Side-chain swaps in a nanobody designed against an archaeal uracil-DNA glycosylase

Target, uracil-DNA glycosylase from Archaea: MVECKWYRVCPIRRFVEEGKIERRWVEEYCLRDFRKCIRFQLEERGISHPDEMLPNGELREELSMRRHI

Starting nanobody, numbered sequentially along its chain: QVQLQESGGGLVQAGGSLRLSCAASGRTSSLFFIGWFRQAPGKEREFVTAIYWGGGFTNYADSVKGRFTISRDNAKNTAYLQMNSLKPEDTAVYYCAGLEYGRYGDEEGYKYWGQGTQVTVSS

All structures and effects on binding described here were computed, not measured.

1. The first mutant carried Y101D in CDR3, where the nanobody's tyrosine lay against target Leu59, Glu61 and Arg67 and hydrogen-bonded to that arginine. The modelled interaction became far weaker than for the starting design, which remained the current lead. No reliable placement on the target emerged. Aspartate probably lost the ring's cover of Leu59 while bringing a negative charge near Glu61.

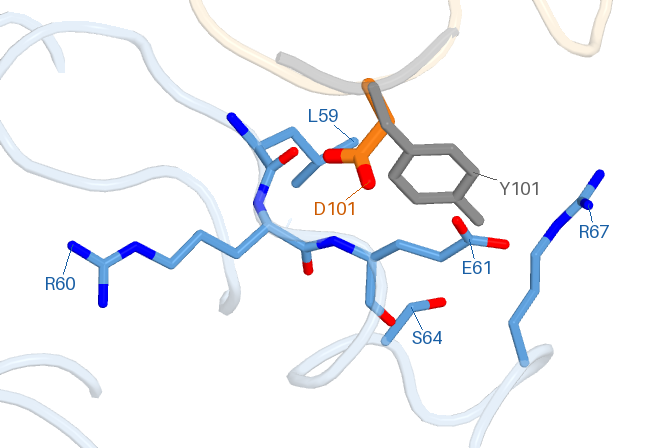
Y101D laid onto the lead's pose near target Leu59, Glu61 and Arg67, with the old side chain gray, the new one orange and target residues blue. In every panel, a dashed line is a polar contact in that particular model; a bond that most other predictions lack is treated as absent in the text.

2. G56E/F57Y changed neighbors in CDR2: the backbone of Gly56 hydrogen-bonded to target Arg45, and Phe57 rested on target Ile38. The pair was predicted to be very harmful, and the binding geometry was uncertain. Glutamate may have strained the loop, or the added hydroxyl may have suited the nonpolar helix contact poorly, but the two effects could not be separated.

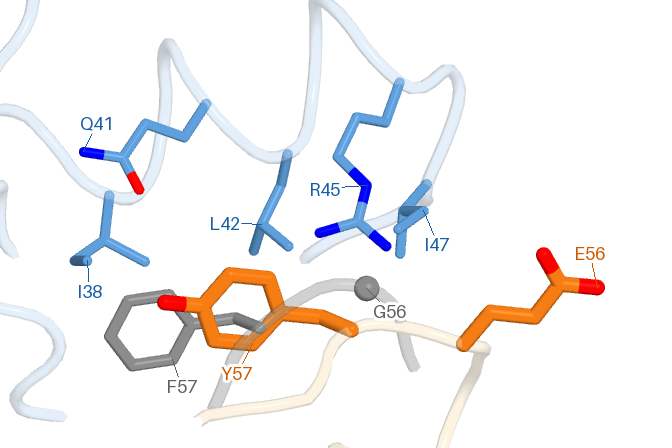
G56E/F57Y beside target Ile38, Leu42 and Arg45.

3. In F32L/Y104W, the CDR1 residue Phe32 had touched target Pro50, Met53, Gly57 and Leu59, while Tyr104 in CDR3 had met target Ile38. The modelled interaction got weaker, with no dependable structure to inspect. Leucine might have covered less of the target's loop surface than a flat ring, or tryptophan might have been too bulky beside the helix.

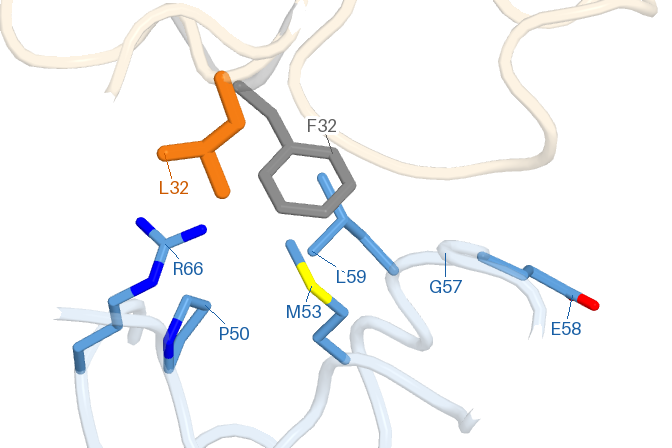
The F32L swap among target Pro50, Met53, Gly57 and Leu59.

4. G55S added a small side chain to a CDR2 glycine that only grazed target Leu42 and Ile47. The predicted harm was large, and the mutant could not be placed with confidence. Such faint contacts did not explain the loss. The loop may have needed backbone angles that glycine adopts more easily than other residues.

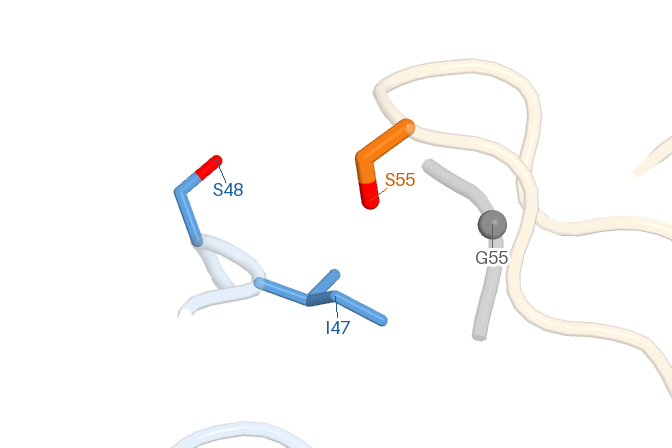
G55S near target Ile47 and Ser48.

5. Y52D replaced a CDR2 tyrosine that pressed against target Leu42 and His49 and hydrogen-bonded to the backbone of target Ser48. A much weaker modelled interaction followed, leaving the new contacts unknown. Aspartate was probably too short to fill the same space, and burying its charge would be costly.

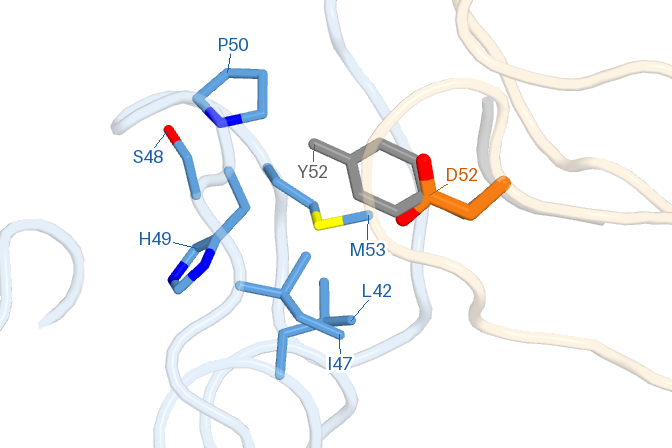
Y52D superposed on the lead's pose, with target Leu42, Ser48 and His49.

6. Arg103 in CDR3 ran alongside target Glu58 and hydrogen-bonded to the backbone of target Asn56. Its swap, R103V, was predicted to be strongly harmful. No convincing complex formed in the model. Valine, short and branched close to the backbone, probably could neither reach along this polar loop nor offer it a polar group.

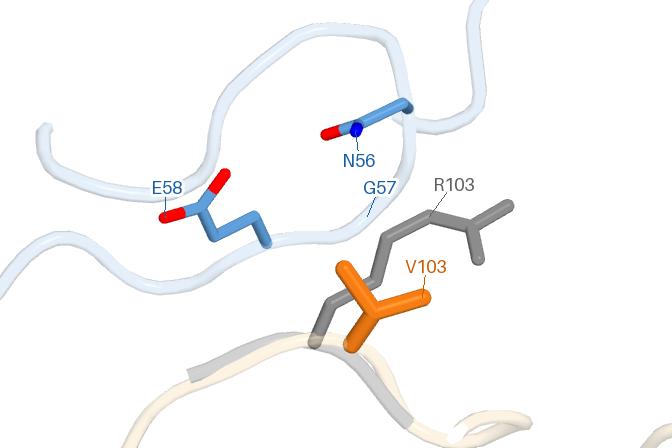
R103V next to target Asn56, Gly57 and Glu58.

7. Y52A trimmed to a methyl group the nanobody tyrosine that contacted target Leu42, His49 and the Ser48 backbone. The modelled interaction weakened sharply, and the nanobody's position was unresolved. Since alanine is neutral, unwanted charge was unlikely to be the whole explanation for Y52D. Losing the tyrosine itself appeared to be enough.

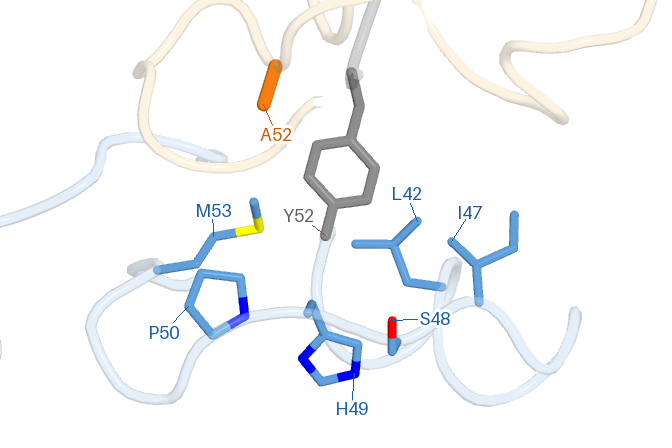
Y52A facing target Leu42, Ser48 and His49.

8. G56L altered only the CDR2 glycine whose backbone bonded to target Arg45. This swap was predicted to do substantial harm and gave no trustworthy arrangement of the chains. Both leucine here and glutamate in mutant 2 added bulk and restricted the backbone, so space or loop shape plausibly mattered more than polarity.

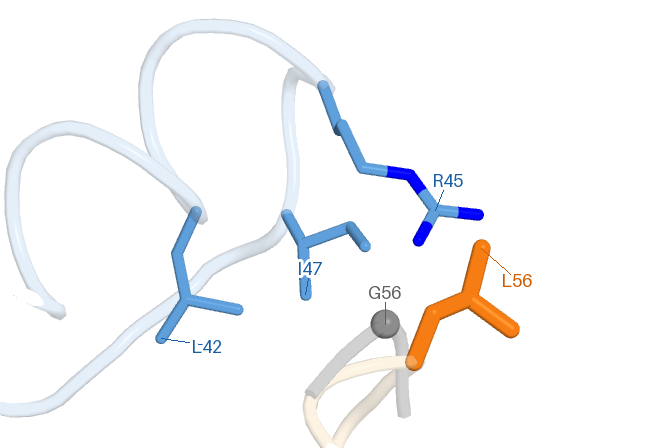
G56L overlaid on the lead's pose by target Leu42, Arg45 and Ile47.

9. Y52F kept the nanobody ring that lay on target Leu42 and His49 but removed the hydroxyl available to the target's Ser48 backbone. The modelled interaction was far weaker, with no secure binding orientation. Because only an oxygen had gone, this was the clearest suggestion that the hydrogen bond helped to anchor CDR2.

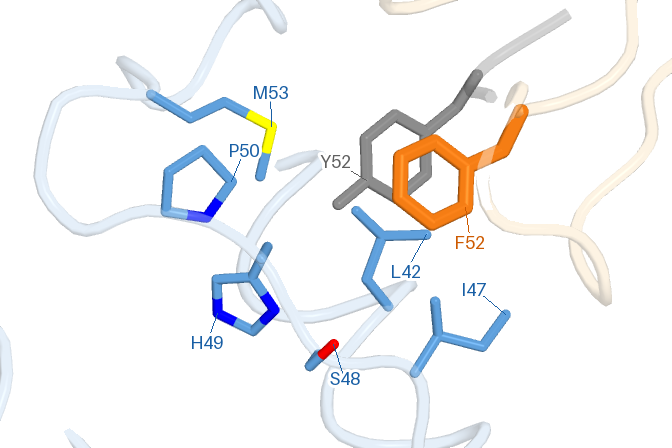
Y52F with target Leu42, Ser48 and His49.

10. E100Q neutralized a CDR3 glutamate that formed a salt bridge with target Arg67. The modelled interaction got stronger, and this mutant became the current lead. Gln100 gave up the salt bridge and merely brushed target Leu59, so its contacts did not account for the gain. One possibility was that less negative charge suited a target loop carrying Glu58 and Glu61. A salt bridge in a model need not be worth keeping.

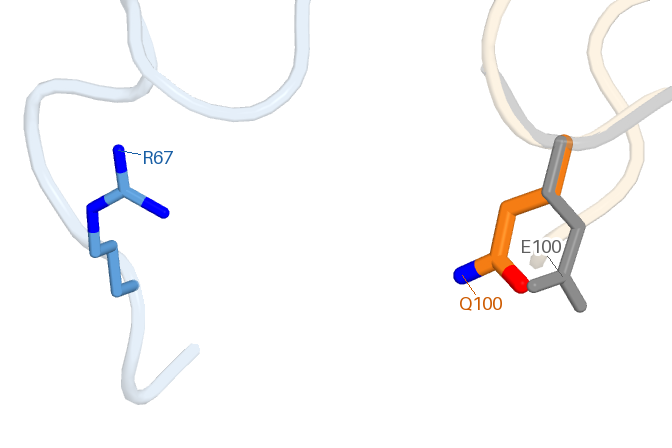
E100Q and target Arg67.

11. With Gln100 now carried forward, F57D replaced the CDR2 ring that leaned on target Ile38. It was predicted to be highly harmful, and its contacts could not be assigned reliably. Isoleucine offers a carboxylate nothing in exchange for the water it sheds, which probably made aspartate a poor partner.

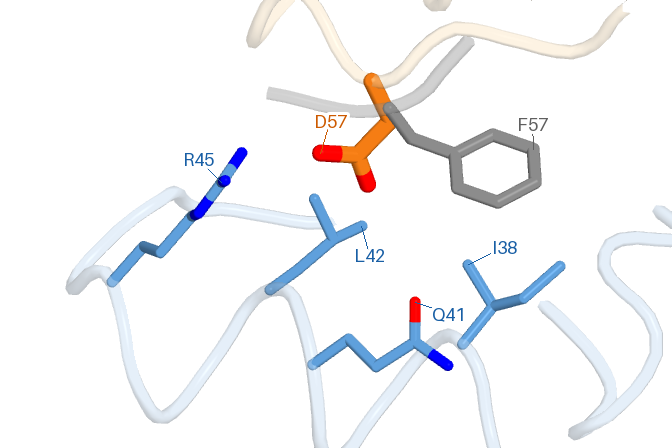
F57D laid onto the lead's pose near target Ile38, Gln41, Leu42 and Arg45.

12. F32V/Y101N removed two nanobody rings that shared target Leu59. Phe32 also met target Pro50, Met53 and Gly57, and Tyr101 also met target Glu61. Relative to the current lead, the modelled interaction weakened greatly and lacked a well-defined geometry. The smaller side chains may have left the leucine uncovered, although neither swap could be blamed individually.

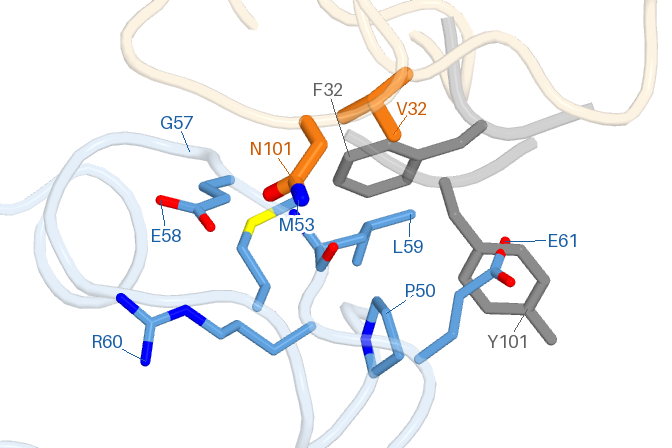
F32V/Y101N around target Pro50, Met53, Leu59 and Glu61.

13. F57I/G102L combined swaps at nanobody Phe57, the partner of target Ile38, and Gly102 in CDR3, which was hydrogen-bonded backbone to backbone with target Leu59. Severe harm was predicted, and the complex was poorly defined. A side chain at 102 could have held the backbones apart, or isoleucine could have fitted the helix less well than a ring.

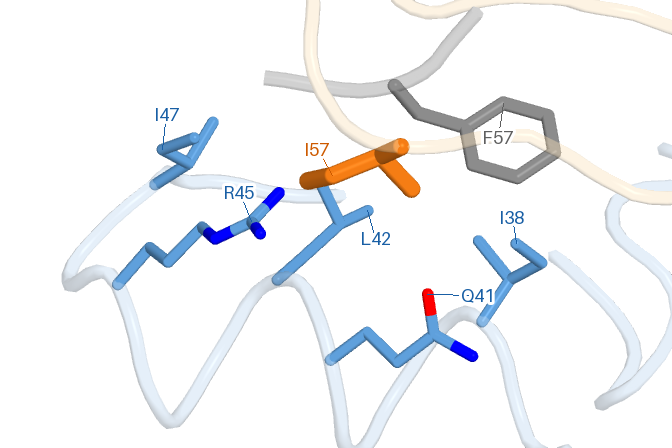
The F57I swap beside target Ile38, Gln41 and Leu42.

14. F33I/Y52H changed Phe33 in CDR1, in only light contact with target Met53 and Gly57, along with the CDR2 tyrosine that engaged target Leu42, His49 and Ser48. The result was a much weaker modelled interaction with no settled placement. Histidine probably could not reach as far as the tyrosine hydroxyl, consistent with the earlier swaps at 52, though F33I may have contributed.

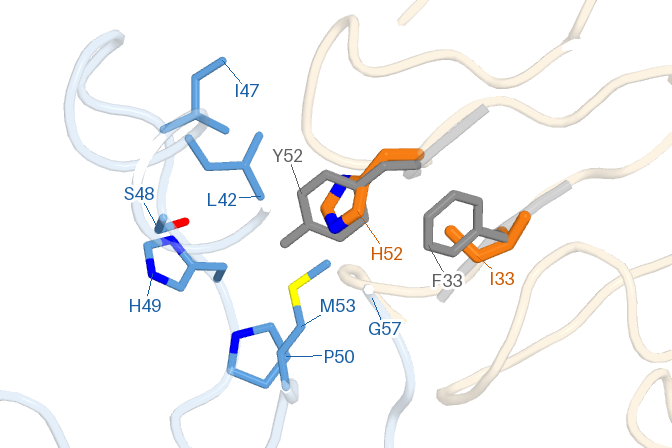
F33I/Y52H superposed on the lead's pose, with target Leu42, Ser48, His49, Met53 and Gly57.

15. F32Y added a hydroxyl to the CDR1 ring lying on target Pro50, Met53, Gly57 and Leu59. The swap was predicted to be helpful and joined E100Q in the current lead. Tyr32 retained only Pro50 and Leu59 as packing partners, but contacts grew elsewhere: nanobody Phe33 reached target Leu59, Tyr52 reached target Ile47, and Tyr101 reached target Arg60. Meanwhile, nanobody Arg103 lost its hydrogen bond to target Asn56. The benefit probably came from a resettling that improved packing across all three CDRs.

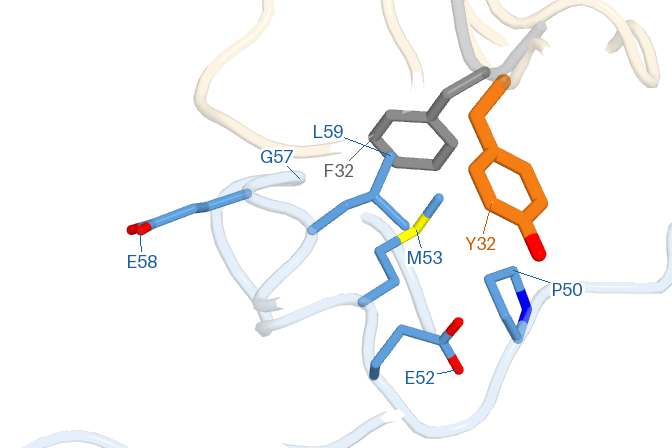
F32Y among target Pro50, Met53, Gly57 and Leu59.

16. Y32A/R103N shortened both the new CDR1 tyrosine, which covered target Pro50 and Leu59, and the CDR3 arginine, which still lay along target Glu58. The modelled interaction became far weaker, and no credible binding mode was found. Either swap could have removed too much contact surface.

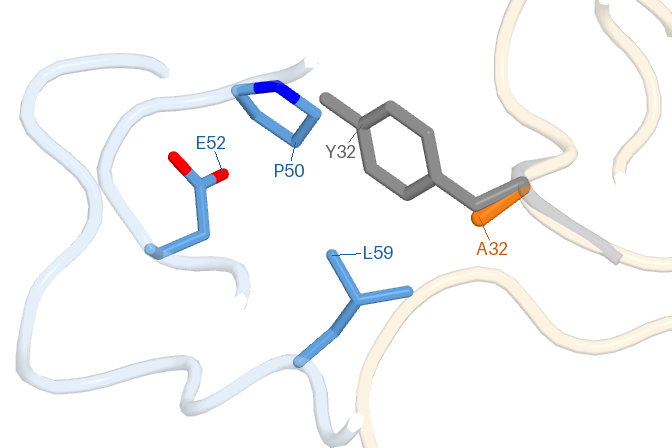
The Y32A swap overlaid on the lead's pose near target Pro50, Glu52 and Leu59.

17. Y101K/R103Y altered two CDR3 positions. Tyr101 by now touched target Glu52, Leu59, Arg60, Glu61 and Ser64, hydrogen-bonding to the serine, while Arg103 touched target Glu58. Together the swaps were predicted to be very harmful. Lys101 made a salt bridge with target Glu61, and Tyr103 lay against target Asn56 and Glu58. In CDR1, Tyr32 exchanged target Pro50 for Met53, and Phe33 lost target Leu59. The new charge pair apparently could not replace broad aromatic packing, although the share due to R103Y was unknown.

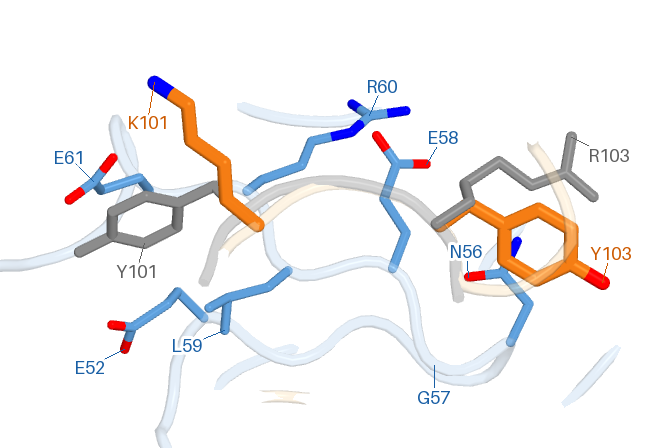
Y101K/R103Y along target Asn56, Glu58, Leu59, Arg60 and Glu61.

18. Y52P put proline in place of the CDR2 tyrosine, which in the current lead nestled among target Leu42, Ile47, His49 and Met53 and bonded to the Ser48 backbone. The modelled interaction lost much of its strength, and the fit to the target was indeterminate. As with the other replacements, losing the hydroxyl-bearing ring was the likely cause, and proline may also have distorted the backbone.

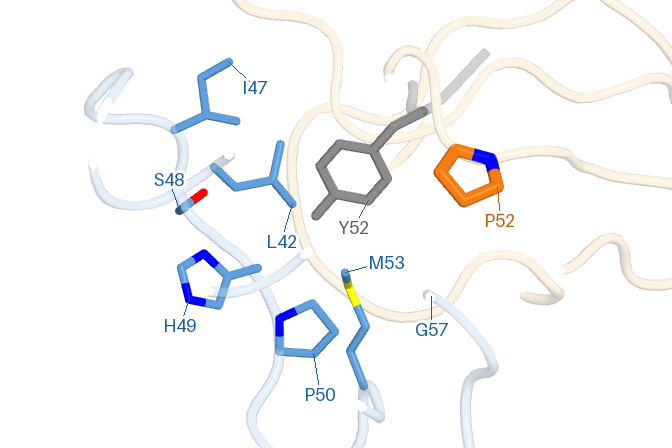
Y52P with target Leu42, Ile47, Ser48, His49 and Met53.

19. R103H/E107P changed the CDR3 arginine beside target Glu58 and a CDR3 glutamate with no lasting target contact. The modelled interaction strengthened, and both swaps entered the current lead. His103 lay against target Asn56 and Glu58 and restored the hydrogen bond to the Asn56 backbone, while Pro107 had no consistent partner. The compact polar ring may have suited this loop, and proline may have stiffened CDR3, but neither swap was tested alone.

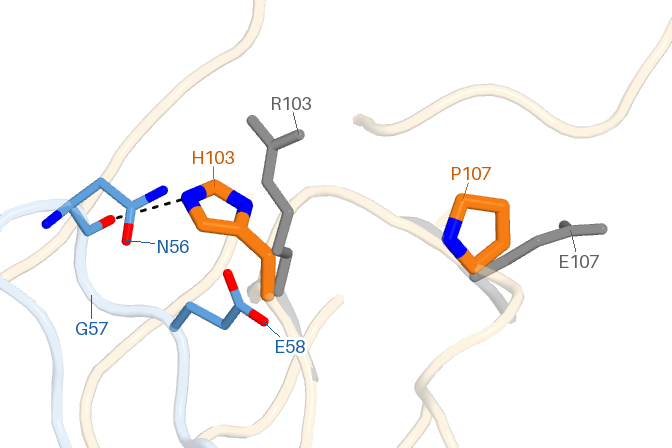
R103H/E107P with target Asn56, Gly57 and Glu58.

The best design overall was mutant 19, carrying F32Y/E100Q/R103H/E107P. Its modelled interaction was far stronger than that of the starting nanobody, and its interface was predicted with moderate confidence.

Final nanobody: QVQLQESGGGLVQAGGSLRLSCAASGRTSSLYFIGWFRQAPGKEREFVTAIYWGGGFTNYADSVKGRFTISRDNAKNTAYLQMNSLKPEDTAVYYCAGLQYGHYGDPEGYKYWGQGTQVTVSS

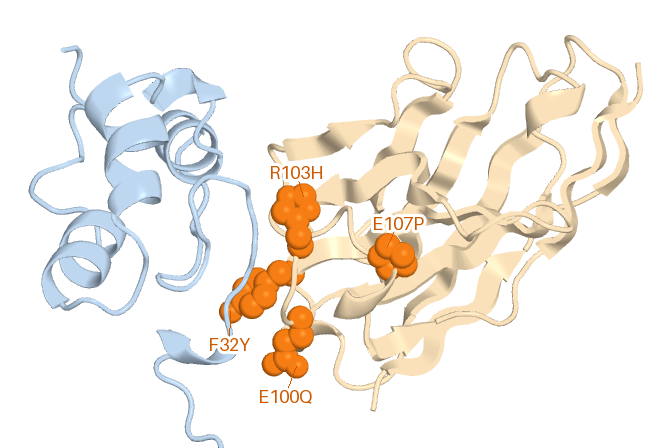
The whole final complex, with the target pale blue, the nanobody pale orange and side chains that differ from the start as orange spheres.

For this target, the predictions favored aromatic side chains spread over its nonpolar patches. Nanobody position 52 called for tyrosine, whose ring met target Leu42, Ile47, His49 and Met53 and which bonded to the Ser48 backbone; even phenylalanine did not substitute. Around target Leu59, the preferred arrangement used nanobody Tyr32, Phe33 and Tyr101, with Gly102 supplying a backbone hydrogen bond. Nanobody Phe57 and Tyr104 covered target Ile38, although positions 33, 102 and 104 were changed only in combination. At the polar edge, the models preferred neutral glutamine to glutamate at 100, and histidine at 103, accompanied by Pro107, against target Asn56 and Glu58. They argued against adding side chains at nanobody Gly55 or Gly56, putting valine at 103, or trading interface rings for small or charged residues, even when a salt bridge could form.